Side-chain swaps in a minibinder for a LAGLIDADG homing endonuclease

The target is a bacterial homing endonuclease LAGLIDADG domain-containing protein, or possibly one domain of it.

Target sequence: MAIIRNAETIEAAKTLLRSYYERNGCIRFRQDQPEKGRLGGVELRFIVGNMNERREVSNALKVLSIPHGRVYRKQPTRRQWVVPLYTRVNIVRLLQLVQPENHENLLQRIQEIIKRKSKSESKLLDQN

Starting binder: NTVYYDPDDDWYYVYVEYEGKTYKALKFNGKYDDGEPDDVYAYYPYDYDDDDVDDDVMDAVADIADAIFNQ

Co-folded model of the target and the binder:
Amino acid sequence: MAIIRNAETIEAAKTLLRSYYERNGCIRFRQDQPEKGRLGGVELRFIVGNMNERREVSNALKVLSIPHGRVYRKQPTRRQWVVPLYTRVNIVRLLQLVQPENHENLLQRIQEIIKRKSKSESKLLDQN
Amino acid sequence: NTVYYDPDDDWYYVYVEYEGKTYKALKFNGKYDDGEPDDVYAYYPYDYDDDDVDDDVMDAVADIADAIFNQ
């Protein structure tokens, strides 16, 4: 019932999330839509195959104090659920804490998005 | 009934009041870099430690959010 947070449970949560991410996790990048003034963002997904795995991922994220979005079914005909992270802040925290394979490259790509968005904001201010 | 845009994370959002709590519901309405469309509603309770939010509540919040996004 209550989430227990100590060094042992924190390390167990990191190990569990690393295993799930490396099994079938991914990061998705969205296309820029310059006609709408939108620069694309980032999403991270854990893909799980049953309710026990859903619960384990959600609980491990809670142990690490990382909120996630609504768990949803990927397709109505498949036993696959998605546990998503929708914000770059929480995705960066996950990658830094869990350190899955290739996390440094993923963090670099996210930093490039942050820099691009900051440059776009500076340009708008200069035009005012 | 205000629709907001988050330029940092590239999604639209609304606030939904339901049974004394405020939820943030998201809408992307875009494409991933592989060309797949994304029209996803998501929510965060502001209190991420709230373990009691069930699927019926989430469905109700999603319905309210959909009505706001489509007005």
């Amino acid at each position: 019932m209550a989430i227990i947070r100590n060094a042992e449970t924190i390390e167990a949560a990191k190990t569990l999330l690393r295993s799930y991410y490396e099994r079938n996790g991914c990061i998705r990048f969205r296309q820029d839509q310059p006609e709408k003034g939108r620069l694309g963002g980032v999403e991270l997904r854990f893909i799980v195959g049953n309710m026990n795995e859903r619960r384990e991922v959600s609980n491990a994220l809670k142990v690490l104090s990382i909120p996630h979005g609504r768990v949803y079914r990927k397709q109505p005909t498949r036993r696959q659920w998605v546990v998503p992270l929708y914000t770059r802040v929480n995705i960066v925290r996950l990658l830094q804490l869990v350190q899955p394979e290739n996390h440094e490259n993923l963090l670099q790509r996210i930093q490039e998005i942050i820099k691009r968005k900051s440059k776009s904001e500076s340009k708008l201010l200069d035009q005012n | 009934n205000t629709v907001y845009y988050d330029p940092d994370d590239d999604w639209y959002y609304v606030y939904v009041e339901y049974e004394g709590k405020t939820y943030k519901a998201l809408k992307f309405n875009g494409k991933y870099d592989d060309g797949e469309p994304d029209d996803v509603y998501a929510y965060y309770p502001y209190d991420y430690d709230d373990d009691d939010v069930d699927d019926d509540v989430m469905d109700a919040v999603a319905d309210i959010a959909d009505a706001i996004f489509n007005q």

All structures and binding outcomes here are computed predictions, not measurements.

Trial 1 swaps Tyr32 to Asn and Asp33 to Met in the starting binder, our first reference. In a loop, Tyr32 lies against target Arg28 and Arg30 and hydrogen-bonds to Gln31, Glu43 and Arg45, while Asp33 pairs backbones with target Phe29. Would these swaps make predicted binding better or worse?

Result: Much worse. The variant cannot be placed reliably on the target. Asn probably lacks the ring's reach and surface, though either swap could be responsible.

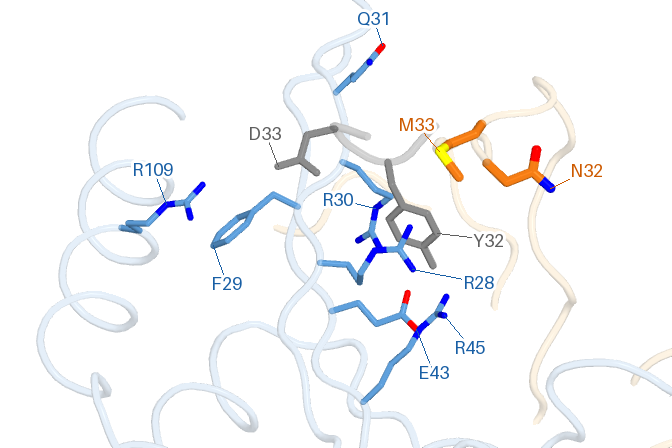
Tyr32 to Asn and Asp33 to Met are overlaid on the earlier pose near target Arg28, Phe29 and Arg30, with old side chains gray, new ones orange and target residues blue. Here and below, any dashes link polar atoms that lie close in one sampled model; the text counts only contacts that most of the models share.

Trial 2 swaps Leu26 to Glu and Lys31 to Tyr. Strand residue Leu26 rests on target Tyr86, and loop residue Lys31 shares a backbone hydrogen bond with target Gln31. Is the variant predicted to bind more strongly or more weakly?

Result: Far more weakly, with no dependable pose. A carboxylate may suit the Tyr86 ring poorly, but the two swaps are not separated here.

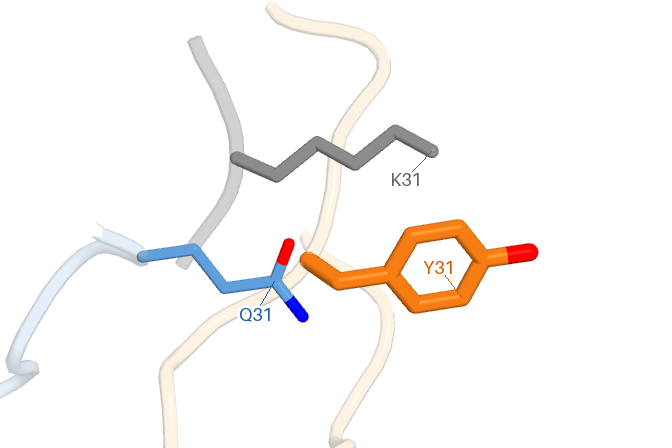
Lys31 to Tyr is shown beside target Gln31.

Trial 3 swaps Tyr32 to Gln, Glu36 to Gly and Tyr44 to Leu, all in loops. Tyr32 lies against target Arg28 and Arg30, and Glu36 grazes Arg28. Tyr44 contacts target His68, Gly69 and Thr87 and hydrogen-bonds to the Tyr86 backbone. Should we expect tighter or looser binding?

Result: Much looser, and the binder's position becomes uncertain. Losing both tyrosines plausibly removes too much contact, and Gly may also slacken the loop.

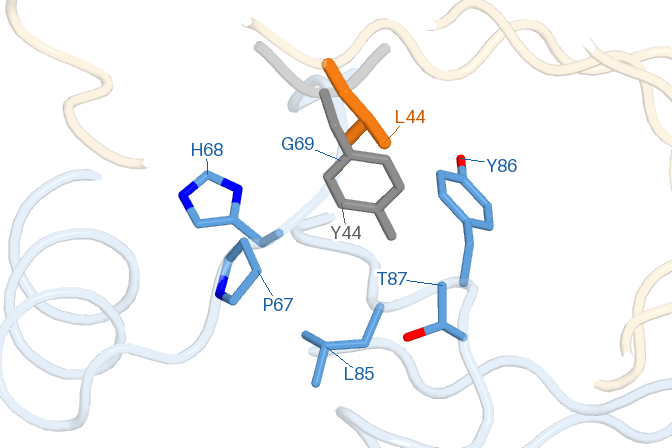
Tyr44 to Leu is overlaid on the earlier pose near target His68, Gly69, Tyr86 and Thr87.

Trial 4 swaps only Pro7 to Met. This loop residue hydrogen-bonds through its backbone to target Lys117. Is the predicted effect on affinity positive, negative or null?

Result: Strongly negative, with no trustworthy pose. Met could make the same backbone bond, so the contacts do not explain the loss.

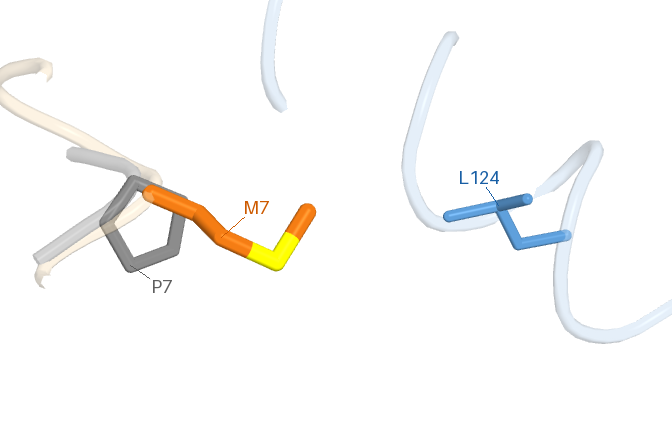
Pro7 to Met is overlaid on the earlier pose near target Leu124.

Trial 5 swaps Tyr5 to Glu in the binder's first strand, where the ring leans on target Arg38. Is the variant expected to keep, gain or lose binding?

Result: Likely to lose binding, and its placement is unresolved. Glu could in principle pair with arginine, but a flat ring seems to serve better here.

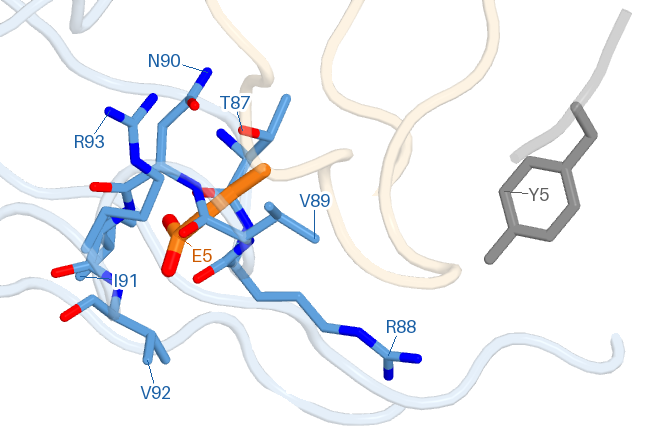
Tyr5 to Glu is overlaid on the earlier pose near target Thr87 through Arg93.

Trial 6 swaps Pro7 to Met, Asp9 to Asn and Trp11 to Tyr. Pro7 bonds to target Lys117. Loop residue Asp9 touches target Thr87 and hydrogen-bonds to Arg30 and the Arg88 backbone, and strand residue Trp11 bonds to the target's Tyr86 backbone. Would predicted binding be better or worse?

Result: Better, and this becomes the reference. Met7 and Asn9 keep their predecessors' contacts, while Tyr11 trades the hydrogen bond for packing against Tyr86. Binder Asp10 gains hydrogen bonds to target Arg30 and Gly41, and binder Asn29 to Gln33, though binder Tyr32 loses its bond to Arg45. Since Met7 alone fared badly, Asn9, Tyr11 or both presumably compensate, perhaps by seating the loop better.

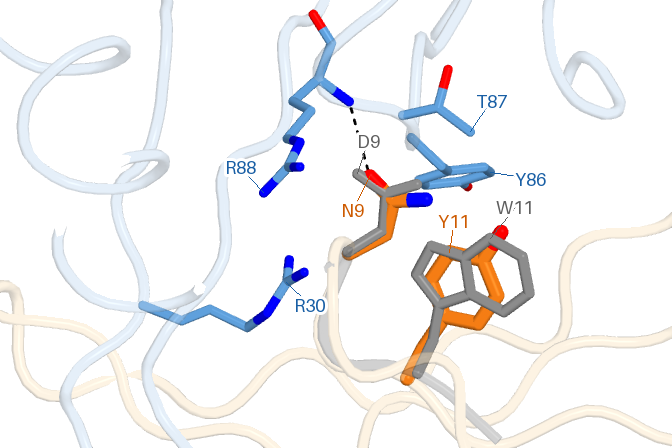
Asp9 to Asn and Trp11 to Tyr are shown with target Arg30, Tyr86, Thr87 and Arg88.

Trial 7 swaps Asp33 to Tyr, at a loop position that now only brushes target Phe29 and Gln31. Is the variant predicted to be a stronger or weaker binder?

Result: Far weaker, with no reliable pose. Such light contacts hardly explain this. Asp may shape the loop, or its charge may suit the nearby target arginines.

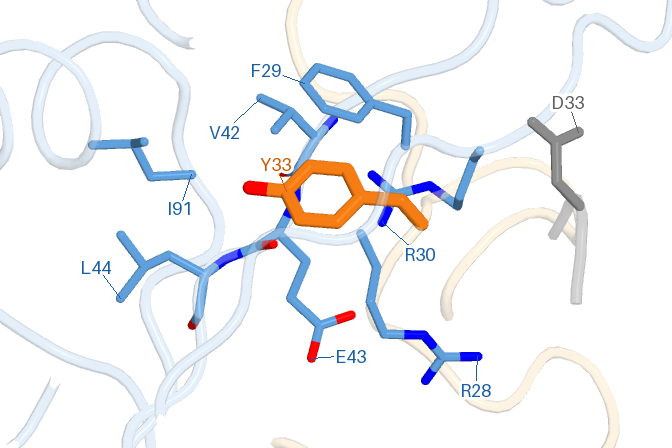
Asp33 to Tyr is overlaid on the earlier pose near target Arg28, Phe29 and Arg30.

Trial 8 swaps Met7 to Glu, Ala42 to Ser and Ala67 to Glu. The Met7 backbone bonds to target Lys117, strand residue Ala42 sits against target Tyr86, and helix residue Ala67 has no lasting target contact. Is the modelled binding tighter or looser?

Result: Looser. Glu7 keeps the backbone bond but lies near target Glu121. Ser42 leaves Tyr86 and only skims target Gly69 and Arg70, Glu67 stays clear, and binder Asp38 loses a salt bridge to target Arg45. Charge repulsion and lost packing are both plausible causes.

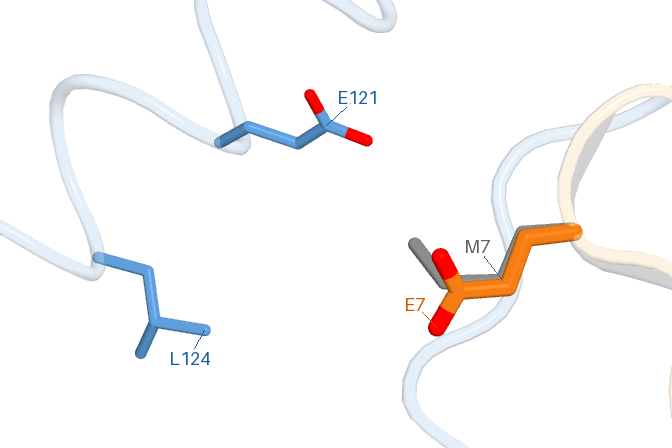
Met7 to Glu is shown with target Glu121 and Leu124.

Trial 9 swaps Asp10 to Gln, Asn29 to Gln and Asp49 to Tyr. Strand residue Asp10 forms salt bridges with target Arg30 and Arg38 and nestles against Leu39, Gly40 and Gly41. In the binder's loops, the Asn29 backbone bonds to target Gln33 and Arg38, and Asp49 touches target Lys62. Is the computed effect on affinity positive, negative or null?

Result: Heavily negative, leaving the pose in doubt. Neutral Gln10 cannot form salt bridges, which makes it the leading suspect, though it is not tested alone.

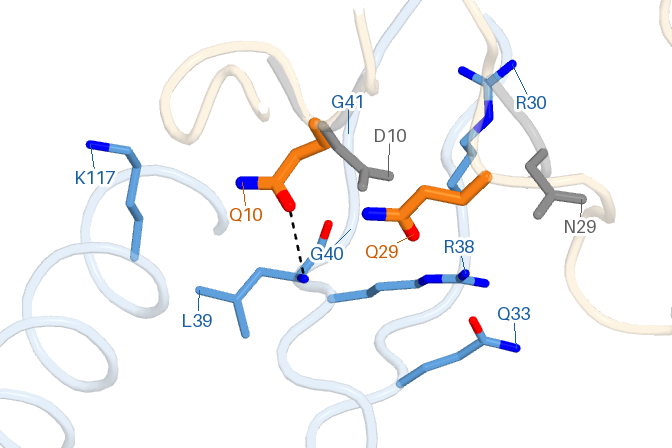
Asp10 to Gln and Asn29 to Gln are shown with target Arg30, Gln33, Arg38 and Gly41.

Trial 10 swaps Phe28 to Ser. This loop residue sets its ring against target Arg30 and Tyr86, and its backbone bonds to Arg38. Should we expect the variant to keep, gain or lose binding?

Result: Likely to lose a great deal, and no convincing pose emerges. Small, polar Ser probably cannot fill the space between the arginine and the tyrosine.

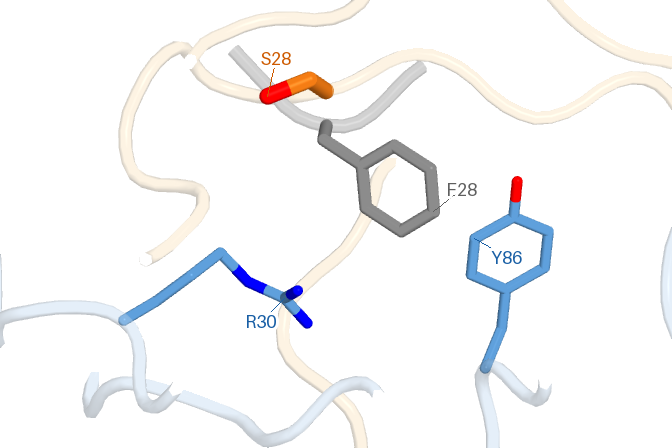
Phe28 to Ser is overlaid on the earlier pose near target Arg30 and Tyr86.

Trial 11 swaps Phe28 to Tyr, Asp34 to Thr and Asp51 to Gly. Phe28 meets target Arg30 and Tyr86, while the loop residues Asp34 and Asp51 form salt bridges with target Arg28 and Lys62, respectively. Would predicted binding be better or worse?

Result: Much worse, with no settled placement. The ring survives, so the cause may be its added hydroxyl, the removal of the acids, or both.

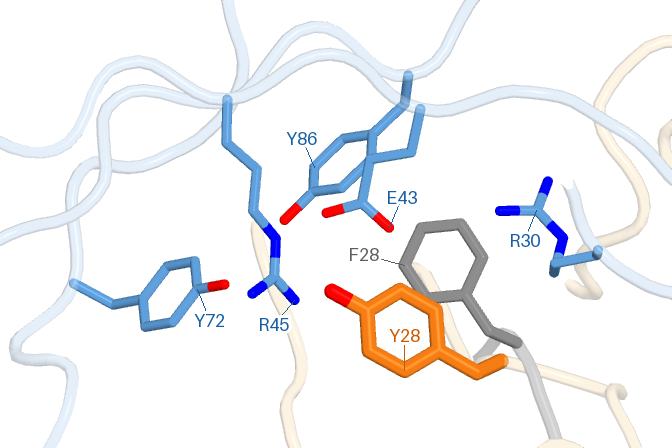
Phe28 to Tyr is overlaid on the earlier pose near target Arg30, Glu43 and Tyr86.

Trial 12 swaps Tyr32 to Lys and Met58 to Ala. Tyr32 lies against target Arg28 and Arg30 and bonds to Glu43, and helix residue Met58 rests on target Arg70. Is predicted binding stronger or weaker?

Result: Far weaker, and the pose is unreliable. Lys would bring positive charge among arginines and Ala would give up contact with Arg70, so either could contribute.

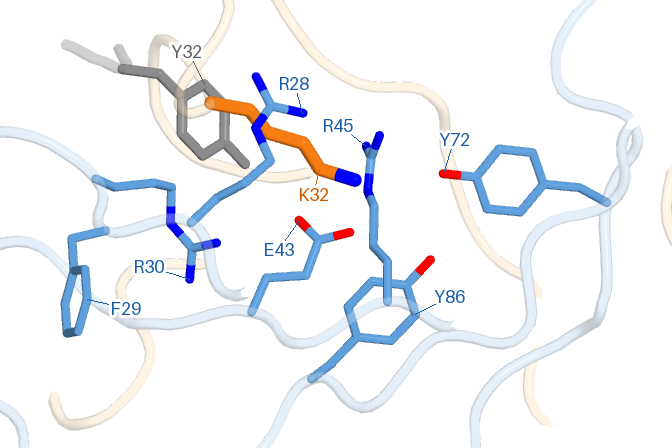
Tyr32 to Lys is overlaid on the earlier pose near target Arg28, Arg30 and Glu43.

Trial 13 swaps Lys31 to Tyr and Tyr48 to Val, both in loops. Lys31 touches target Gln31 and pairs backbones with it, while Tyr48 has no persistent target contact in the reference. Is the modelled binding tighter or looser?

Result: Tighter, and both swaps are carried forward. Tyr31 keeps the contacts with Gln31, and Val48 stays off the target. Binder Tyr32 regains its bond to target Arg45. Binder Asp38 moves its salt bridge from Arg45 to Arg30, Asp50 gains one with Arg54, and Asp59 loses one with Arg70. Removing a positive charge near arginines may help, but neither swap is isolated. Tyr31 also appeared in trial 2, which points suspicion there toward Glu26, although the background differed.

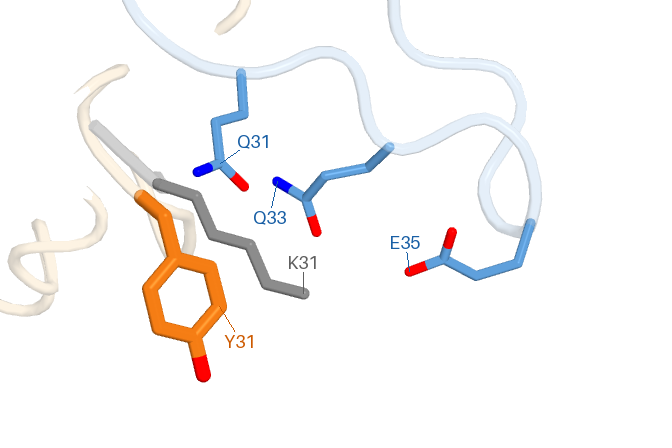
Lys31 to Tyr is shown with target Gln31, Gln33 and Glu35.

Trial 14 swaps Ala42 to Leu in the binder's fourth strand, where the methyl group touches target Tyr86. Is the predicted effect on affinity positive, negative or null?

Result: Positive, giving a new reference. Leu42 lies against target Arg70 and forms a backbone-to-backbone hydrogen bond with it. Binder Tyr5 gains a hydrogen bond to target Arg38, while binder Tyr32 loses those to Gln31 and Arg45. The larger nonpolar side chain probably fits along the arginine's hydrocarbon stem and helps align the backbones.

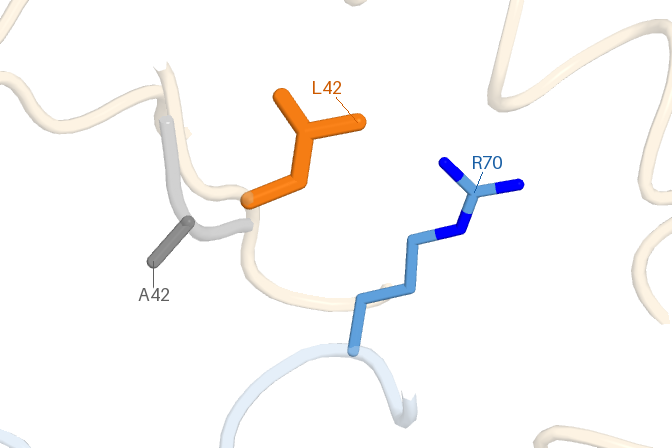
Ala42 to Leu is shown beside target Arg70, with the old binder overlaid on the new pose.

Trial 15 swaps Asn9 to Phe. Asn9 touches target Thr87 and hydrogen-bonds to Arg30 and the Arg88 backbone. Is the variant expected to keep, gain or lose binding?

Result: Likely to lose much of it, with no credible pose. Asp and Asn are both compact and can hydrogen-bond through their side chains, whereas Phe cannot and may crowd the loop.

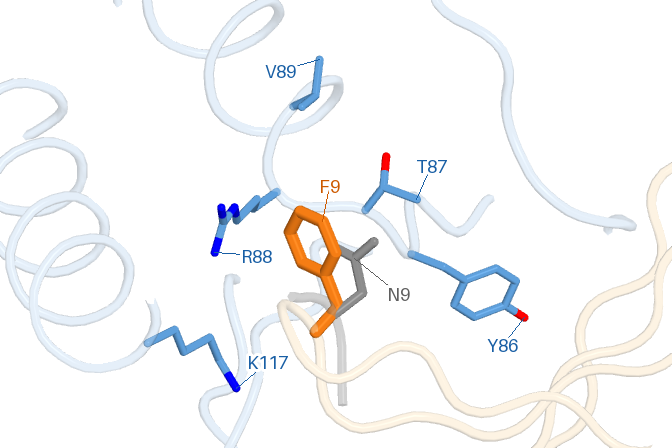
Asn9 to Phe is overlaid on the earlier pose near target Tyr86, Thr87 and Arg88.

Trial 16 swaps Asp51 to Gly, Ala62 to Glu and Ala67 to Glu. Asp51 now just grazes target Arg55, and neither helix alanine has steady target contact. Would predicted binding be better or worse?

Result: Worse, even though Glu62 forms a salt bridge with target Arg70. Gly51 and Glu67 make no lasting contact, and binder Tyr44 loses its hydrogen bond to the target's Val71 backbone. The contacts give no clear cause, though Gly may loosen its loop.

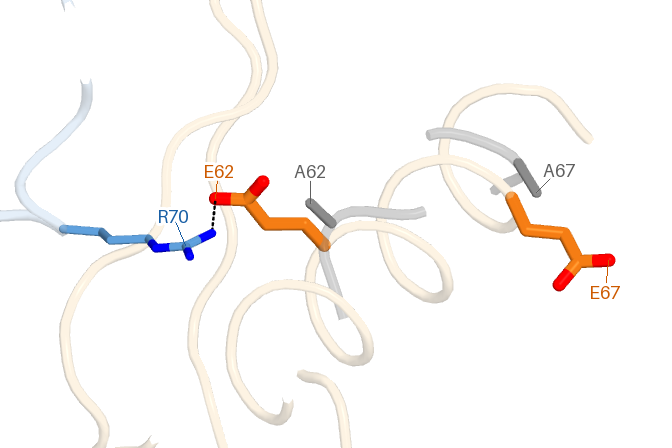
Ala62 to Glu and Ala67 to Glu are shown with target Arg70.

The best design is the one from trial 14, carrying Met7, Asn9, Tyr11, Tyr31, Leu42 and Val48. It is predicted to bind far better than the start, and its modelled interface is well defined.

Final binder: NTVYYDMDNDYYYVYVEYEGKTYKALKFNGYYDDGEPDDVYLYYPYDVDDDDVDDDVMDAVADIADAIFNQ

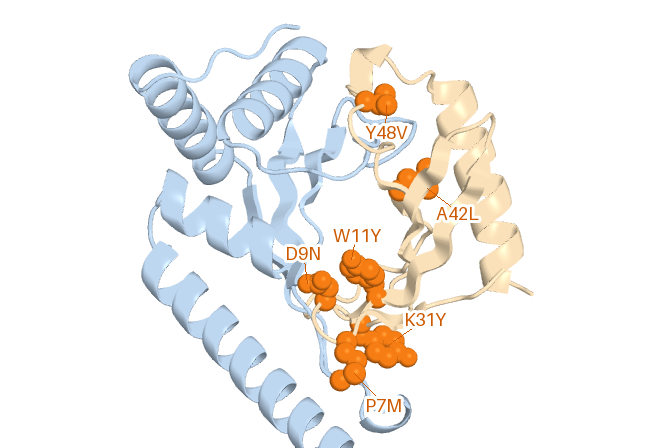
The final complex shows the target in pale blue and the binder in pale orange, with side chains changed from the start as orange spheres.

What does this target want? The predictions favor a binder that meets its arginine-rich surface with both acids and rings. Binder Asp10 pairs with target Arg30 and Arg38, Asp8 with Arg88, and Asp34 and Glu36 with Arg28. Further along, binder Asp49 and Asp50 meet target Lys62, and Asp55 and Asp59 meet Arg70. The favored rings are binder Tyr5 on target Arg38, Phe28 between Arg30 and Tyr86, and Tyr32 against Arg28 and Arg30. Target Tyr86 is also surrounded by binder Tyr11, Leu26, Tyr41 and Tyr43.

The predictions further favor a compact hydrogen-bonding residue at binder position 9 and Leu at 42, which joins Tyr44 and Met58 around target Arg70. Single swaps argue against Glu at binder position 5, Phe at 9, Ser at 28 and Tyr at 33, and against Met at 7 without its companion swaps. Combined swaps suggest, less firmly, keeping Asp10, Leu26 and Tyr32 and avoiding an acid at position 7, near target Glu121. Even on this basic surface, an added salt bridge does not assure better predicted binding.